Q: What is the target, and where does the binder sit?

A: It is a bacterial Toll/interleukin-1 receptor domain-containing protein. An antibody Fv is modelled against strands, loops and helices toward the end of its sequence. All structures and binding effects here are computed rather than measured.

Q: Here are the sequences, numbered sequentially along each chain rather than by an antibody scheme.

Target: MTYAAFISHATEDKDDLVRPLADILQRLGHTIWYDEFQLRVGDSLRRSIDKGLASSQFGIVVLSPSFFAKQWPQYELDGLVAKEIAGGKVILPLWHKISKDEVLAYSPTLADKVALNTASYSIDELGAALSNVLKGT

Starting binder: VH: QVQLVQSGAEVKKPGSSVKVSCKASGGTSSSLALSWVRQAPGQGLEWMGGIIQFLGTINYAQKFQGRVTITADESTSTAYMELSSLRSEDTAVYYCARGDDEDGEFPFGLNVWGQGTLVTVSS VL: AIRMTQSPSSVSASVGDRVTITCRASQGTTIFVAWYQQKPGRAPKLLISTGNRLASGVPSRFSGGGSGRGFTLTISSLQLEDFATYYCQQFGNNQYTFGQGTKVEIK

Folding the sequences together gives this model.
Amino acid sequence: MTYAAFISHATEDKDDLVRPLADILQRLGHTIWYDEFQLRVGDSLRRSIDKGLASSQFGIVVLSPSFFAKQWPQYELDGLVAKEIAGGKVILPLWHKISKDEVLAYSPTLADKVALNTASYSIDELGAALSNVLKGT
Amino acid sequence: QVQLVQSGAEVKKPGSSVKVSCKASGGTSSSLALSWVRQAPGQGLEWMGGIIQFLGTINYAQKFQGRVTITADESTSTAYMELSSLRSEDTAVYYCARGDDEDGEFPFGLNVWGQGTLVTVSS
Amino acid sequence: AIRMTQSPSSVSASVGDRVTITCRASQGTTIFVAWYQQKPGRAPKLLISTGNRLASGVPSRFSGGGSGRGFTLTISSLQLEDFATYYCQQFGNNQYTFGQGTKVEIK
């Protein structure tokens, strides 16, 4: 089955953001894949993203304190930016409970990537913004 | 902050092409992810196409599909918009523009603009 | 593509007046709408961006509002420097679209 998007996230962000967001996107008519994309310490970020992109047009990646607590090697974080460049960009970053300065401390290349900040929008607004992007492909 | 400096005014004949340049300087992110917007005399703003910063892909307004080509040269930090098969109604000021957000969010709005390039199409 | 229709096309007003400009999208979406000010011979200036946020250096008398298909720009107390043309702009279906403009003129 082909999905409009998958949502890569730390397990800790599932209930307060990812589940409500997926519910809204599904009500707007998008097929969303997220349960299999809960990131844990020791996972391969690259393999998880590649798995999601094999069956999805877009990858939504939740960048949060819990995401960075999994302590990704720099080359894995850099890979998120490289996928944007290669093949017409399919990664859509969200900043959740984190500032630009905090993202910069983990990865300068990710801090330069344009993102949506969950602190700036209601969950309904965030869903609508993402739905517009998903429809436009 | 990012600054956008465009090429000078041009006078063109119908049926020819024009290529407007936009040189980016300053800034800390991809400065060549630009939109192109034109304004005919006494008329409103019209988006032609660009690199949509959140998507990272080139998109064209349907009206200009097939006549406009947007390219970039990273080695010179310069973006280009080429409009072919020019007509008199293509007489306009052409702007390059982008969003820069101090907080690092995608602004969706265009807060950095070039000075504009007048293209006059006359026989 | 989503069309944006502004109204009124022009408004004649005095310093101190409250001015409201509306912009209607052809499709019902909760999208980001931006607002621009443009003076003759000048590039447009961003006033309101993502989530009705004021752009840097824009006075608080400017505010954005609305949702769905209808969006507003309000100037709560018009100043002499606010006489200009105003444009809305949206992003939807990977297209940027401008309204046709509203000229705010001195009465």

What does heavy G104N do to binding?

A: It enhances predicted binding and becomes the baseline, the best design so far. Glycine only grazes the target. Asparagine hydrogen-bonds to the backbone of target Ala111, rests against Asp112 and pairs backbone to backbone with Ala115, probably anchoring CDR-H3.

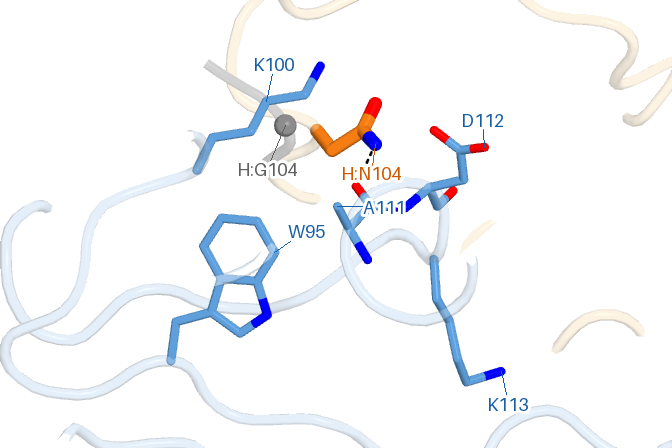
Heavy G104N is shown near target Trp95, Lys100, Ala111, Asp112 and Lys113, with the old residue gray, the new orange and the target blue. Each close-up shows one of several predicted models, with close polar atoms joined by dashes; the discussion ignores those that don't recur across predictions.

Q: True or false: heavy E105D + light N93G + light N94L costs binding.

A: True; the predicted loss is large. In the baseline, heavy Glu105 touches target Asn117 and hydrogen-bonds to Ser120, while light Asn93 and Asn94 bond to the backbones of target Asn132 and Gly136, respectively. The variant has no reliable placement, and no single replacement can be blamed.

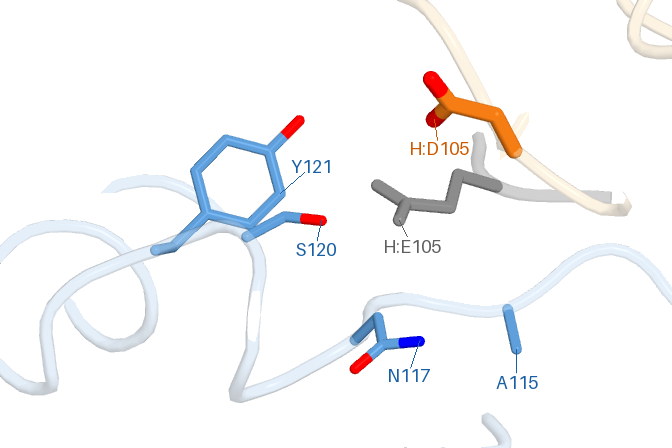
Heavy E105D is overlaid on the baseline pose beside target Ala115, Asn117, Ser120 and Tyr121.

Q: Is heavy D103E + heavy F106L + light T50F a downgrade?

A: Yes, a steep predicted downgrade. Heavy Phe106 lies against target Val114 and shares a backbone hydrogen bond with Ala115; leucine instead meets Leu116, Tyr121 and Ala129. Heavy Glu103 finds no lasting partner, and light Phe50 reaches target Tyr121 and Glu125. The binder shifts and heavy Asn104 loses its bond to target Ala111, so the new contacts apparently displace better ones.

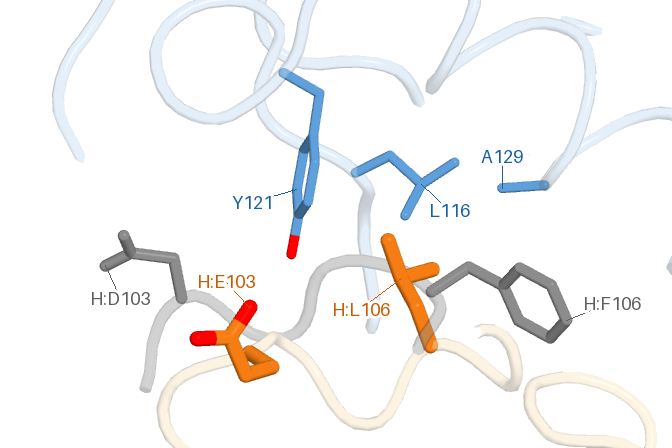
Heavy F106L + heavy D103E appear near target Leu116, Tyr121 and Ala129, with the old binder overlaid on the new pose.

Q: How does heavy Q53S + light N93G + light N94L affect binding?

A: Predicted binding falls sharply. Heavy Gln53 ordinarily rests on target Val114, but this variant cannot be placed with confidence. Both variants replacing these light asparagines fare badly, which casts suspicion on that pair without isolating it.

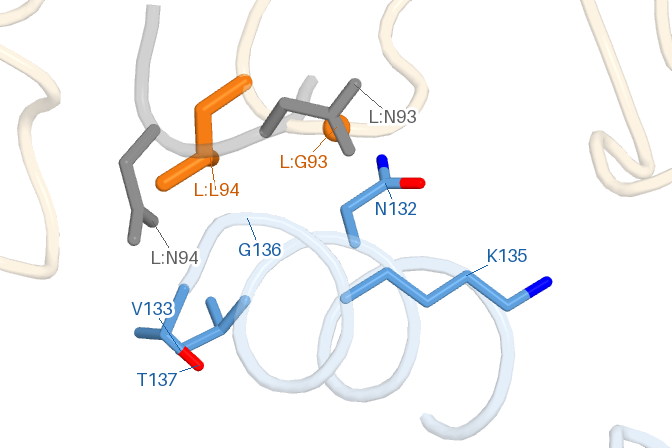
Light N94L + light N93G are drawn with target Asn132, Val133, Lys135, Gly136 and Thr137.

Q: True or false: heavy E105F + light I31V + light F91Y weakens binding.

A: True, and greatly, in the prediction. Heavy Phe105 keeps target Asn117 but lacks glutamate's hydrogen bond to Ser120. Light Ile31 lies against target Glu125 and Ala128, whereas the smaller valine only brushes Glu125. Light Tyr91 loses phenylalanine's faint contacts, and heavy Phe108 leaves target Leu116. Any of these losses could contribute.

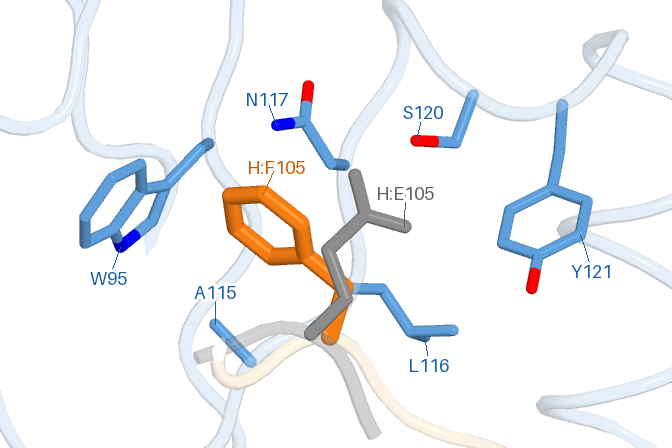
Heavy E105F is shown among target Trp95, Ala115, Leu116, Asn117, Ser120 and Tyr121.

Q: Should heavy L55F count as a step down?

A: Yes, a large predicted one. This CDR-H2 leucine skims target Phe58, Val90, Leu92 and Val133, while phenylalanine presses against Phe58, Leu92, Val133 and Thr137. The closer contact does not explain the result; perhaps a rigid ring fits this hydrophobic patch poorly.

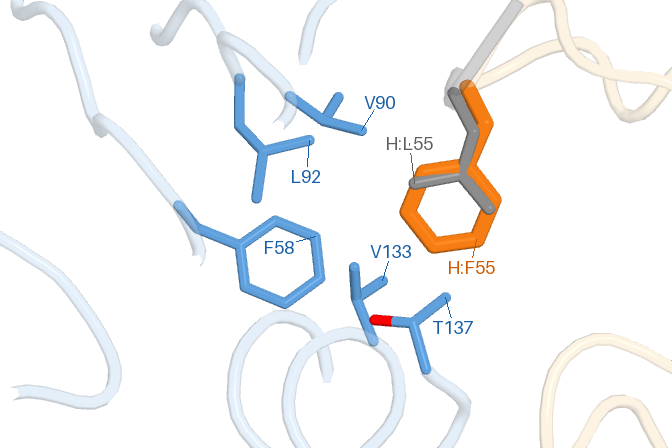
Heavy L55F faces target Phe58, Val90, Leu92, Val133 and Thr137.

Q: What follows from heavy F54P?

A: Much weaker predicted binding. Heavy Phe54 nestles among target Leu92, Pro93, Val114, Ala115, Leu116 and Val133. With proline, no dependable pose emerges. It probably leaves this nonpolar surface uncovered and may also distort CDR-H2.

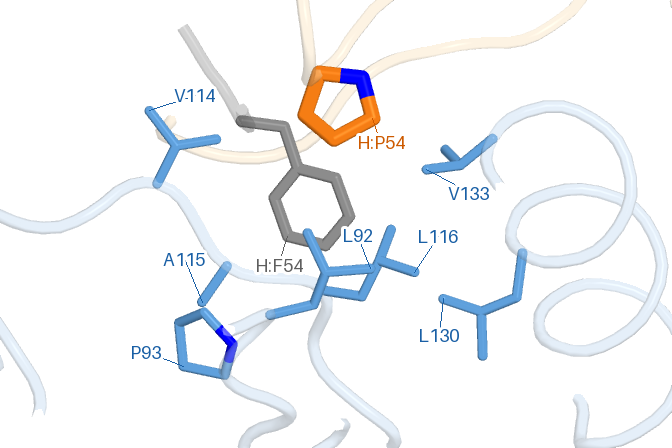
Heavy F54P is drawn with target Leu92, Pro93, Val114, Ala115, Leu116, Leu130 and Val133.

Q: True or false: light N94D gives up some binding.

A: True; much is predicted to go, and the pose becomes uncertain. Asparagine touches target Gly136 and hydrogen-bonds to its backbone. Aspartate is similar in shape, but its charged side chain cannot donate a hydrogen bond. Neither can the leucine tried earlier, suggesting that the amide matters.

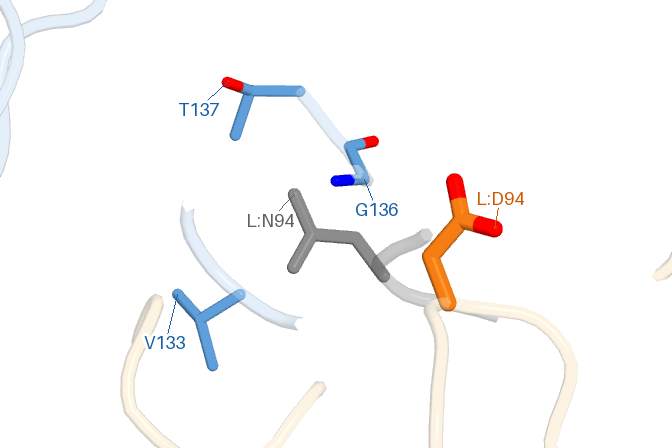
Light N94D appears beside target Val133, Gly136 and Thr137.

Q: Is heavy L55Y + heavy E102D + light F32H a downgrade from the baseline?

A: Yes, a severe computed downgrade, with no trustworthy pose. In the baseline, light Phe32 lies against target Tyr121, Glu125 and Ala129, and heavy Glu102 makes a backbone hydrogen bond to target Lys100. The more polar histidine may disturb that packing, and heavy position 55 again carries a ring, but the effects cannot be separated.

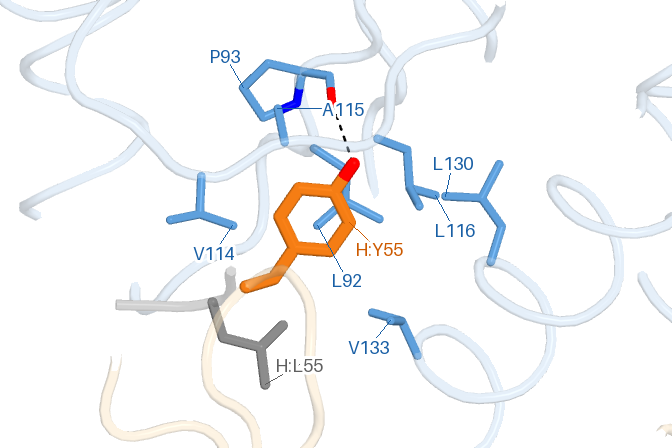
Heavy L55Y is shown with target Leu92, Pro93, Val114, Ala115, Leu116, Leu130 and Val133.

Q: What is the consequence of heavy F108H?

A: Greatly reduced predicted binding. This CDR-H3 phenylalanine covers target Leu116 and Ala129, and the variant has no convincing placement. A smaller, polar ring probably suits those nonpolar side chains poorly.

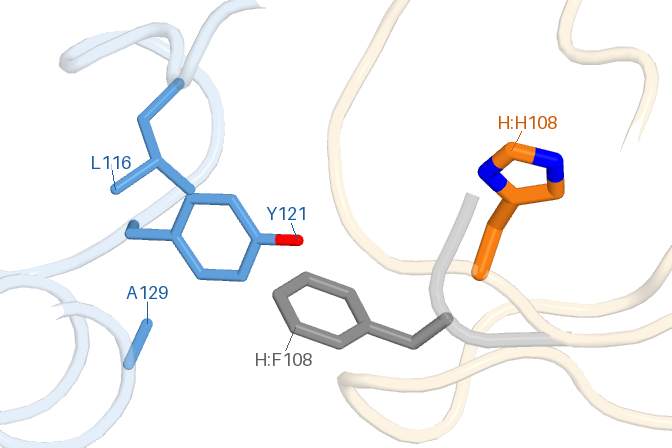
Heavy F108H is drawn near target Leu116, Tyr121 and Ala129.

Q: True or false: heavy F108Y costs binding.

A: True, by a wide predicted margin. Tyrosine holds no steady contact, and the binder moves, separating heavy Phe54 from target Leu116 and light Ile31 from target Glu125 and Ala128. Together with histidine, this suggests the site disfavors polar groups on the ring.

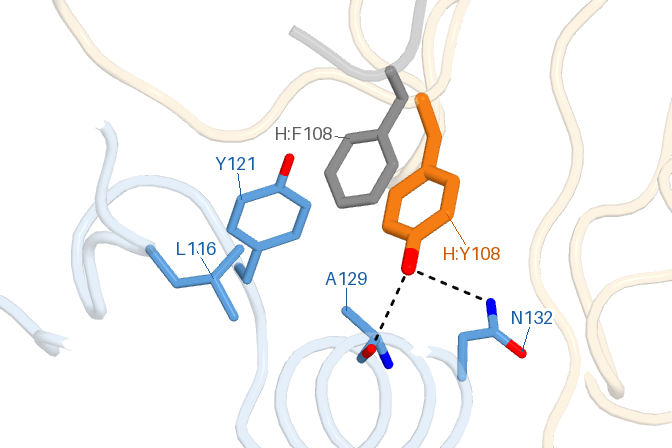
Heavy F108Y appears with target Leu116, Tyr121, Ala129 and Asn132.

Q: Would heavy T57L be a step backward?

A: No, it is predicted to be essentially a lateral move, and threonine stays. Threonine grazes target Val90, while leucine settles against Gly88 and Val90. Heavy Phe106 gains target Leu116, but light Ile31 loses target Glu125, so the changes may cancel.

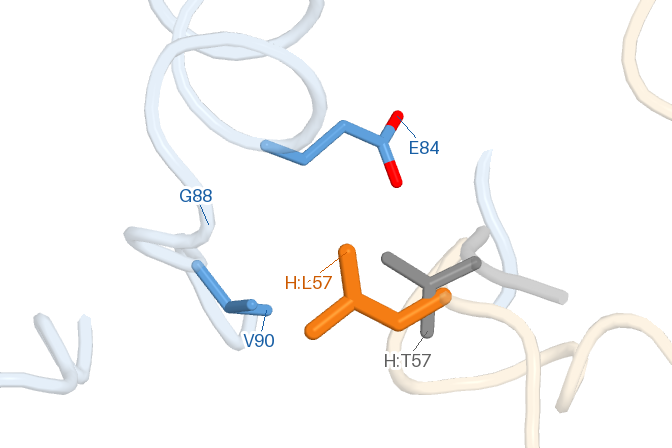
Heavy T57L is shown beside target Glu84, Gly88 and Val90.

Q: How does binding respond to heavy L55I?

A: It is predicted to strengthen, and the replacement joins heavy G104N in the baseline. Leucine's glancing contacts become firmer packing against target Val90 and Val133, although light Ile31 loses target Ala128. Isoleucine branches nearer the backbone, which may fit this patch better than leucine or a bulky ring.

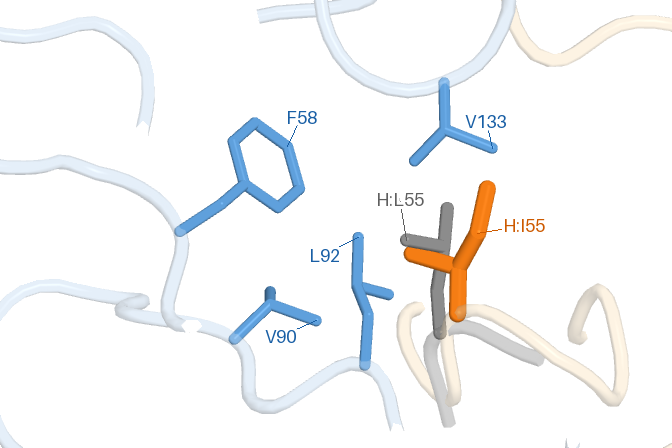
Heavy L55I faces target Phe58, Val90, Leu92 and Val133.

Q: True or false: heavy G56Y + light T30P + light T50S sacrifices binding.

A: False; it gains predicted binding, and all three are carried forward. Where glycine has no lasting contact, heavy Tyr56 lies along target Lys113 and hydrogen-bonds to the Val114 backbone. Light Ser50 turns a faint touch on target Tyr121 into a hydrogen bond, while light Pro30 gives up a marginal contact with target Asn132. Heavy Pro107 gains target Tyr121, and heavy Ile55 loses target Val90. The new hydrogen bonds plausibly help, but no replacement can be credited alone.

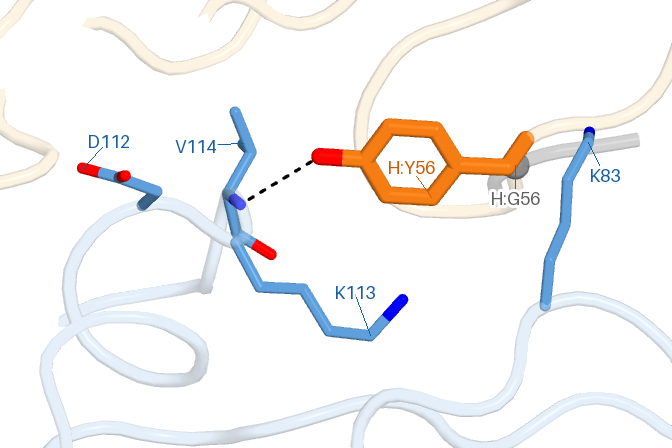
Heavy G56Y is drawn with target Lys83, Asp112, Lys113 and Val114.

Q: Is heavy E102M a downgrade?

A: Yes, a predicted downgrade, so glutamate stays. It rests against target Lys100, whereas methionine makes a backbone hydrogen bond there. Heavy Tyr56 also loses target Lys113 and Val114, and heavy Pro107 loses target Tyr121. Removing a negative charge beside lysine may add to those losses.

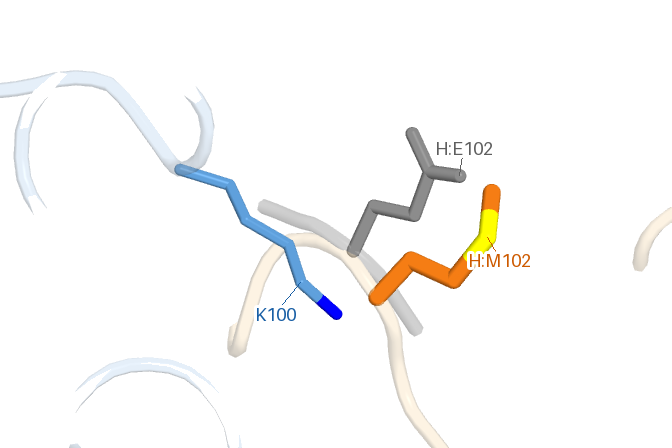
Heavy E102M appears beside target Lys100.

Q: Which design comes out best overall?

A: The one carrying heavy G104N + heavy L55I + heavy G56Y + light T30P + light T50S. It is predicted to bind far better than the start, with a confidently modelled interface.

Final binder: VH: QVQLVQSGAEVKKPGSSVKVSCKASGGTSSSLALSWVRQAPGQGLEWMGGIIQFIYTINYAQKFQGRVTITADESTSTAYMELSSLRSEDTAVYYCARGDDEDNEFPFGLNVWGQGTLVTVSS VL: AIRMTQSPSSVSASVGDRVTITCRASQGTPIFVAWYQQKPGRAPKLLISSGNRLASGVPSRFSGGGSGRGFTLTISSLQLEDFATYYCQQFGNNQYTFGQGTKVEIK

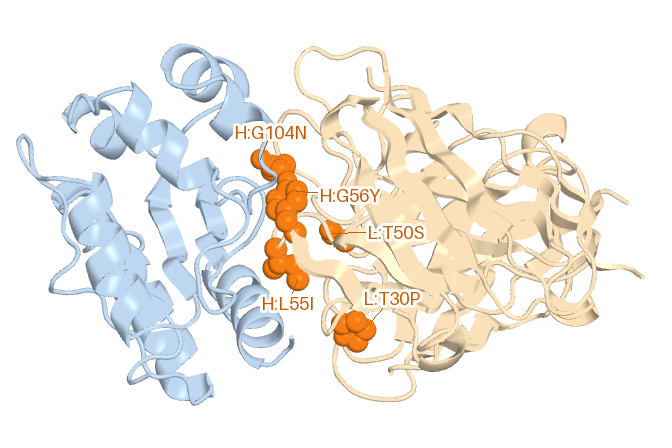
The whole final complex shows the target in pale blue, the binder in pale orange and the changed side chains as orange spheres.

Q: What does this target want from a binder?

A: The predictions favor a closely fitted hydrophobic center: heavy Phe54 over target Leu92, Val114 and Leu116, with branched, aliphatic heavy Ile55 against target Val133. Around it, they favor hydrogen bonds to the target backbone, most clearly from heavy Asn104 and possibly from heavy Tyr56. Light Phe32, Ser50 and Arg53 gather around target Tyr121, and acidic heavy Glu102 suits target Lys100.

They also favor keeping heavy Phe108 and light Asn94, although neither is among the final design's main contacts. The changes to avoid are rings at heavy 55, proline at heavy 54, polar rings at heavy 108 and aspartate at light 94. Added contact alone does not ensure better predicted binding.